Engineer: The target is a C1q domain-containing protein from Mytilus, possibly just one domain of it: MSQLHTHMILKYDTVELNHGNGYNKNSGMFTAPVTGLYMFFVTNNADDYTTISFKVVKNNVVKNQGISDAISTGARLSVTLATPVPLVSGDTVSVLISYLRAKHAYGLTSDHIHDECSFSGYKIN

The starting nanobody is: QVQLQESGGGLVQAGGSLRLSCAASAALSGLVAYGWYRQAPGKERAAAAAAGTGGYAYAADSVKGRFTISRDNAKNTVYLQMNSLKPEDTAVYYCAAFFNDRGTSLYWGQGTQVTVSS

Where does it sit?

Analyst: Against strands of the target bearing Leu37, Met39, Phe41, Lys63, Asn64, Ala82, Pro84, Pro86 and Tyr122, plus Ile124 in a loop. This mostly hydrophobic surface meets all three CDRs and some framework residues. The structures and binding effects discussed here are computed, not measured. Numbering is sequential along each chain, with no antibody scheme.

Engineer: The first step is G52V, in CDR2. What happens?

Analyst: It is predicted to bind far worse, and has no reliable placement on the target. The binder's Gly52 only grazes the target's Ala82 and Pro84. A branched side chain may not fit there, or the loop may need glycine's backbone freedom.

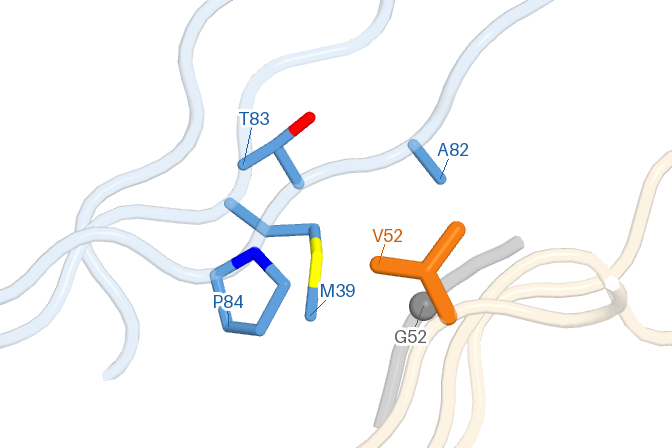
G52V overlaid on the earlier pose near target Met39, Ala82, Thr83 and Pro84, with the old side chain gray, the new one orange and target residues blue. These views use one predicted model apiece and draw its polar contacts as dashes; the text follows the consensus of the predictions, so the two can differ.

Engineer: And V32L, in CDR1?

Analyst: Predicted affinity is higher, making this the best design so far. Valine rests against the target's Phe41, while the longer leucine also reaches Thr80. That extra coverage probably outweighs the loss of framework contacts with the target's Leu37 and Ile124.

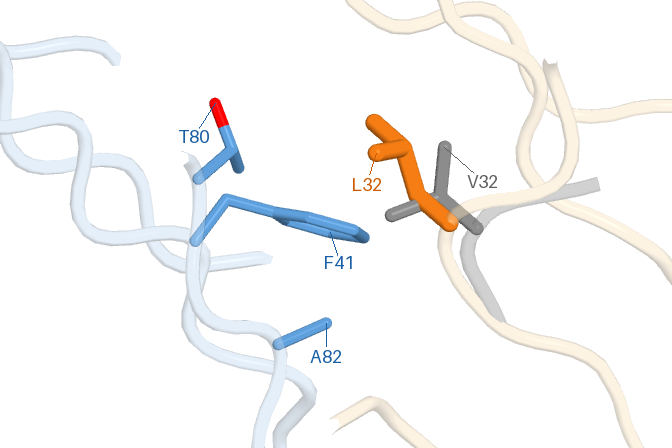
V32L beside target Phe41, Thr80 and Ala82.

Engineer: With Leu32 in place, what about L32Y+A33S?

Analyst: The pair scores far below the best design so far, with no dependable binding geometry. The binder's Leu32 covers the target's Phe41 and Thr80, and Ala33 lies against Met39 and Phe41. Added bulk at 32 or a hydroxyl against that nonpolar surface could be responsible, but this step cannot separate them.

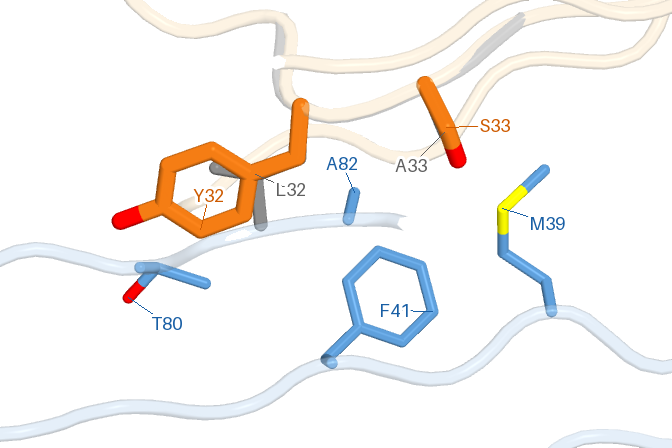
L32Y+A33S overlaid on the earlier pose near target Met39, Phe41, Thr80 and Ala82.

Engineer: How does Y56F+F98S fare?

Analyst: It is predicted to impair binding. In CDR2, Phe56 keeps tyrosine's contact with the target's Lys63 and trades Pro84 for Asn64. In CDR3, Phe98 spans the target's Met39, Phe41, Tyr122 and Ile124, whereas serine merely brushes Phe41. Uncovering that patch is the likelier cost, despite a new backbone hydrogen bond from the binder's Ala47 to the target's Asn125.

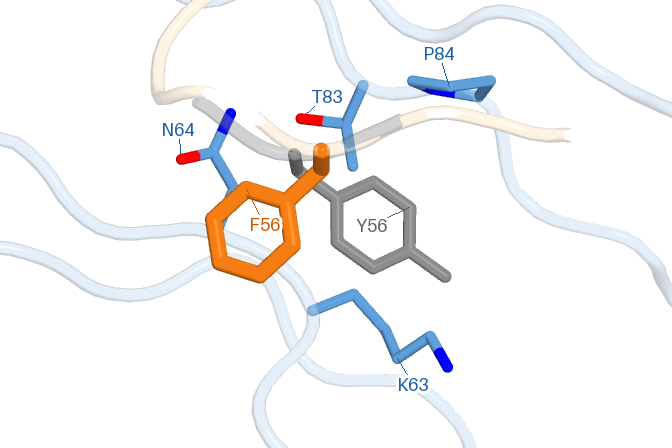
Y56F beside target Lys63, Asn64, Thr83 and Pro84.

Engineer: Next comes A57T+D101L+T104L.

Analyst: That is predicted to bind better, and all three carry forward. In CDR3, Leu104 meets the target's Phe41 and Tyr122 as threonine does, but its nonpolar side chain may suit those rings better. Thr57 gains a faint touch on Pro84, and neither residue at 101 has a lasting contact. Framework contacts also form with the target's Leu37, Ile124 and Asn125. No single mutation can take the credit.

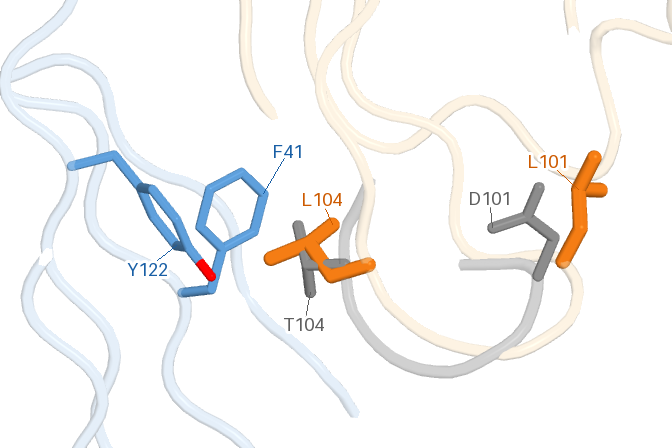
T104L and D101L, with target Phe41 and Tyr122.

Engineer: What does F98L do alone?

Analyst: Predicted affinity is far lower, and the complex no longer takes a trustworthy shape. Leucine is hydrophobic too, so the target's Met39, Phe41, Tyr122 and Ile124 seem to favor phenylalanine's broad, flat ring specifically. The contacts do not explain why the earlier serine variant held its position while this one does not.

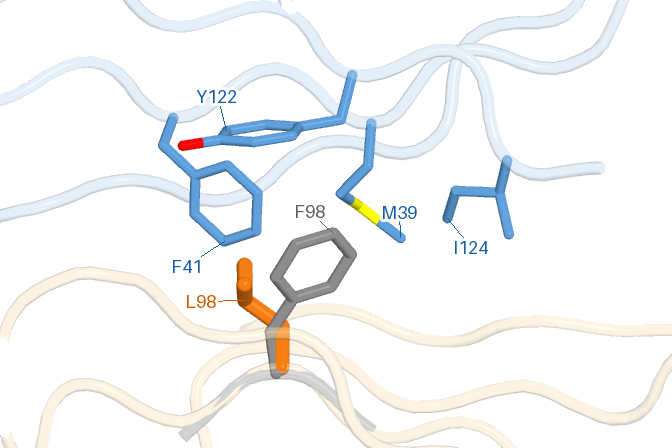
F98L overlaid on the earlier pose near target Met39, Phe41, Tyr122 and Ile124.

Engineer: Back in CDR2, what about G54A+Y56S?

Analyst: It is predicted to improve binding and becomes the best design so far. Tyr56 lies across the target's Lys63, Asn64, Thr83 and Pro84; serine instead hydrogen-bonds to Asn64 and the backbone of Ala82. Ala54 lightly touches Asn64, Gln65 and Leu81, where glycine has no stable contact. This more polar edge may prefer a small hydrogen-bonding group, though either mutation could contribute.

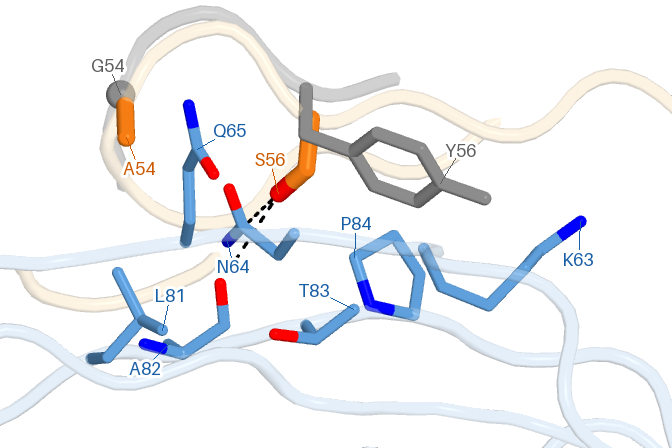
G54A+Y56S among target residues including Lys63, Asn64, Gln65 and Ala82.

Engineer: And A50K+A51L+L104P?

Analyst: This scores far below the best design so far, and its placement is unresolved. The binder's Ala50 and Ala51 skim the target's Met39 and Pro84, with Ala50 also near Leu37. Larger residues could crowd that spot, and lysine would bring a charge to nonpolar surroundings. Proline might also distort CDR3 where Leu104 meets Phe41 and Tyr122.

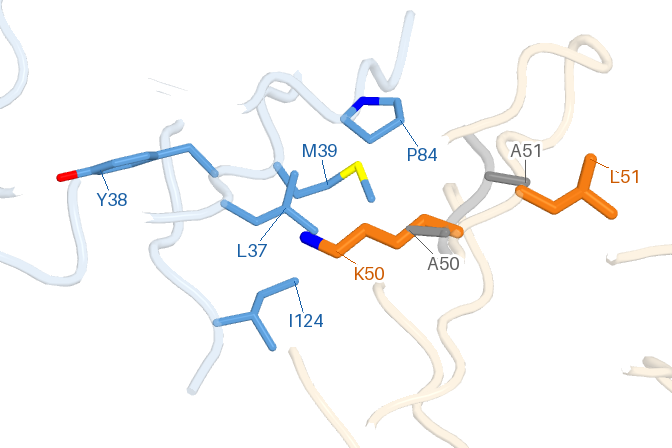
A50K and A51L overlaid on the earlier pose near target Leu37, Met39, Pro84 and Ile124.

Engineer: How about A51L+T57I+F98Y?

Analyst: It is predicted to bind worse. Tyr98 keeps phenylalanine's partners, Ile57 still just grazes the target's Pro84, and Leu51 retains only a light touch on Met39. However, the binder's Ser56 loses its hydrogen bonds to Asn64 and Ala82. A shifted CDR2 could explain the decline, as could tyrosine's hydroxyl in a hydrophobic patch.

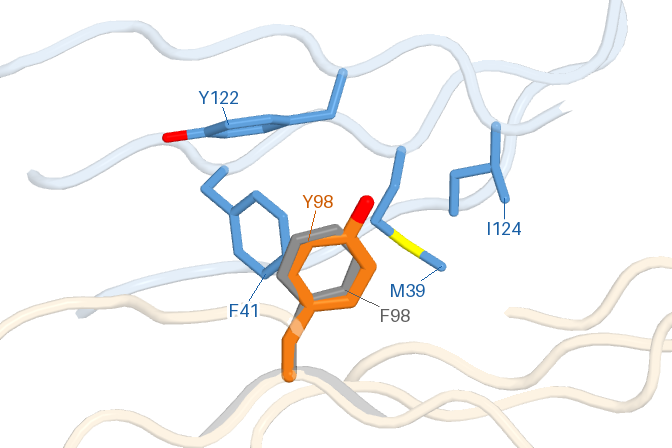
F98Y beside target Met39, Phe41, Tyr122 and Ile124.

Engineer: What comes of G52L+A54N+L104M?

Analyst: Predicted affinity is much lower, with no credible arrangement of the two proteins. The binder gives up Ala54's light contacts and Leu104's fit against the target's aromatic rings. Still, I suspect leucine at 52, beside the target's Ala82 and Pro84, because valine there is disruptive by itself.

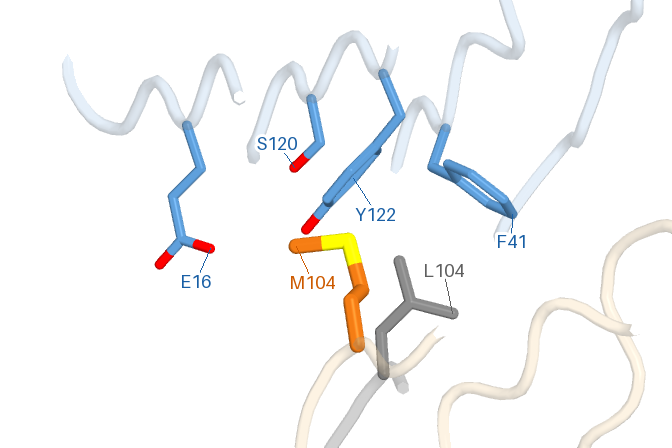
L104M overlaid on the earlier pose near target Glu16, Phe41, Ser120 and Tyr122.

Engineer: Then T53G+F98A?

Analyst: It is predicted to impair binding severely, and no docking position is convincing. The binder's Thr53 hydrogen-bonds to the target's Asn64 and the backbone of Ala82. Glycine removes its hydroxyl and may loosen the backbone that makes the other bonds. Alanine at 98 also removes the ring, so both sides of the interface probably suffer.

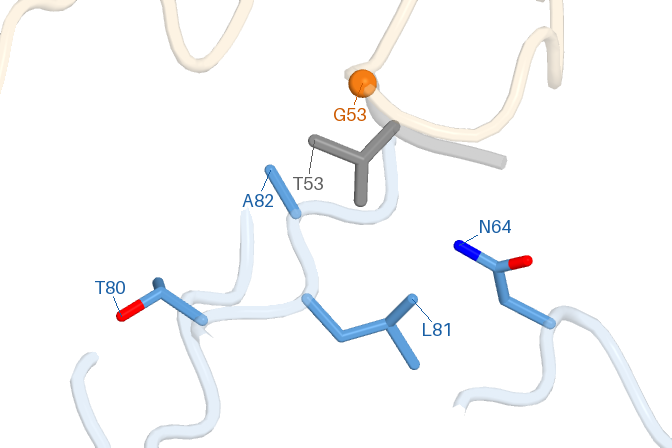
T53G overlaid on the earlier pose near target Asn64, Thr80, Leu81 and Ala82.

Engineer: What about T57E?

Analyst: Predicted affinity is essentially unchanged, and Thr57 stays. Both side chains only brush the target's Pro84, so this position seems peripheral enough to accept a charge.

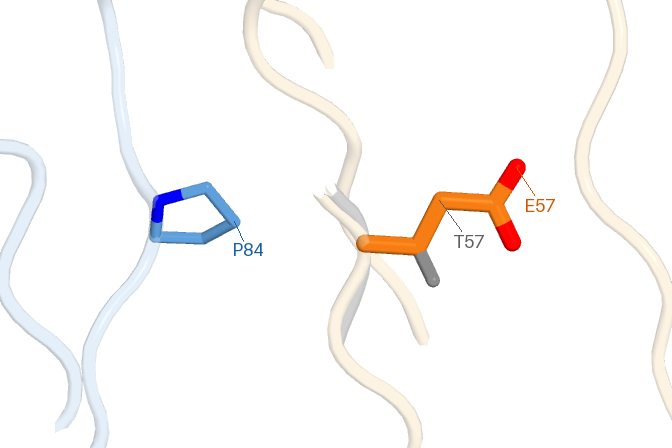
T57E beside target Pro84.

Engineer: And L32Y+Y58F+F98Y?

Analyst: That scores below the best design so far. Each new residue keeps its predecessor's partners, including the target's Leu37, Pro84 and Pro86 at position 58. Only the contact between the binder's Arg45 and the target's Asn125 disappears, which explains little. Tyr32 can be accommodated here, casting suspicion on A33S in the earlier pair, although the background differs.

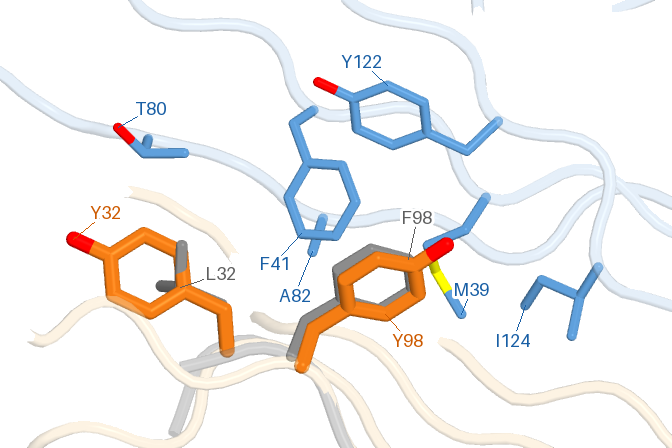
L32Y and F98Y among target residues including Phe41, Thr80, Tyr122 and Ile124.

Engineer: How does S56V+Y58D+L104W do?

Analyst: It is predicted to bind worse. Val56 leans on the target's Asn64 and Pro84 but lacks serine's hydrogen bonds. Asp58 loses Leu37, Trp104 loses Tyr122, and the binder's Leu32 leaves Phe41. New framework hydrogen bonds to the target's Ile124 and Asn125 apparently do not compensate.

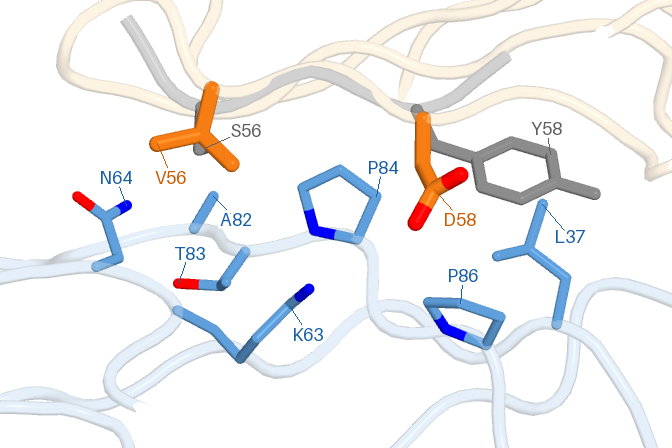
S56V and Y58D among target residues including Leu37, Asn64, Pro84 and Pro86.

Engineer: What happens with A33I+Y58N?

Analyst: Predicted affinity falls steeply, and the binder finds no clear seat. Isoleucine may be too large where Ala33 meets the target's Met39 and Phe41, while asparagine removes the ring covering Leu37, Pro84 and Pro86. The variant with aspartate at 58 stays docked, so position 33 is the stronger suspect.

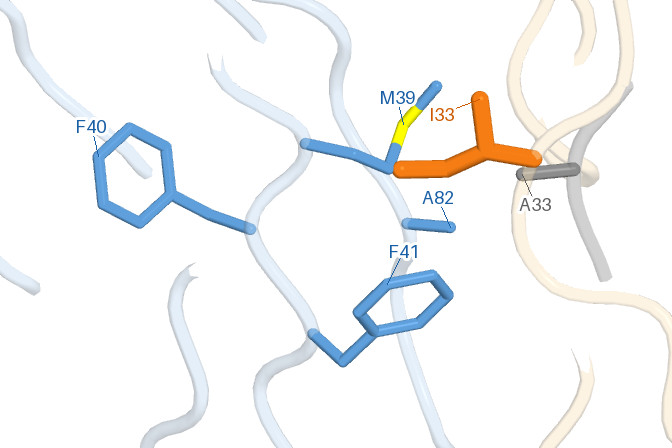
A33I overlaid on the earlier pose near target Met39, Phe40, Phe41 and Ala82.

Engineer: And A33M+Y58W+L104W?

Analyst: It is predicted to bind far worse, though it stays docked. Trp58 keeps tyrosine's partners, and Trp104 adds the target's Glu16 and Ser120. But Met33 loses Phe41, the binder's Ser56 loses its bond to Asn64, and framework contacts with Leu37 and Asn125 go. The combined bulk may push the surfaces out of alignment.

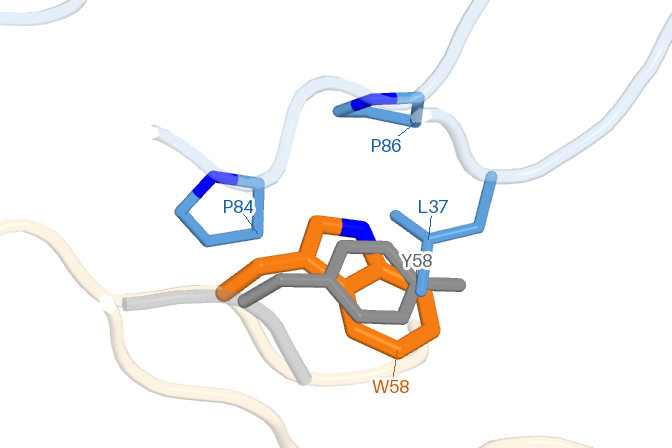
Y58W beside target Leu37, Pro84 and Pro86.

Engineer: Which design is best overall?

Analyst: The one carrying V32L+G54A+Y56S+A57T+D101L+T104L. It is predicted to bind far better than the start, with a confidently modelled interface. Its sequence is: QVQLQESGGGLVQAGGSLRLSCAASAALSGLLAYGWYRQAPGKERAAAAAAGTAGSTYAADSVKGRFTISRDNAKNTVYLQMNSLKPEDTAVYYCAAFFNLRGLSLYWGQGTQVTVSS

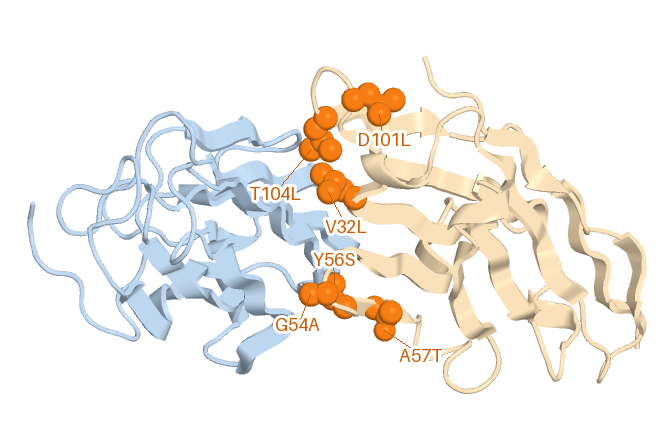
The final complex, with the target pale blue, the binder pale orange and side chains that differ from the start as orange spheres.

Engineer: So what does this target want from a binder?

Analyst: The predictions favor close nonpolar cover of the target's Met39, Phe41, Tyr122 and Ile124: phenylalanine at binder position 98, leucines at 32 and 104, and a small alanine at 33. Tyr58 covers the target's Leu37, Pro84 and Pro86, with framework residues supporting at Leu37, Ile124 and Asn125. At the target's Asn64 and the Ala82 backbone, they favor small hydrogen-bonding residues, Thr53 and Ser56. Position 57 appears tolerant.

The clearest things to avoid are replacing Gly52 with a bulky residue and removing the ring at 98, each tested alone. Larger or polar residues at 33, bulk at 50 and 51, and small polar residues at 58 also look unfavorable, though that evidence comes only from combined mutations.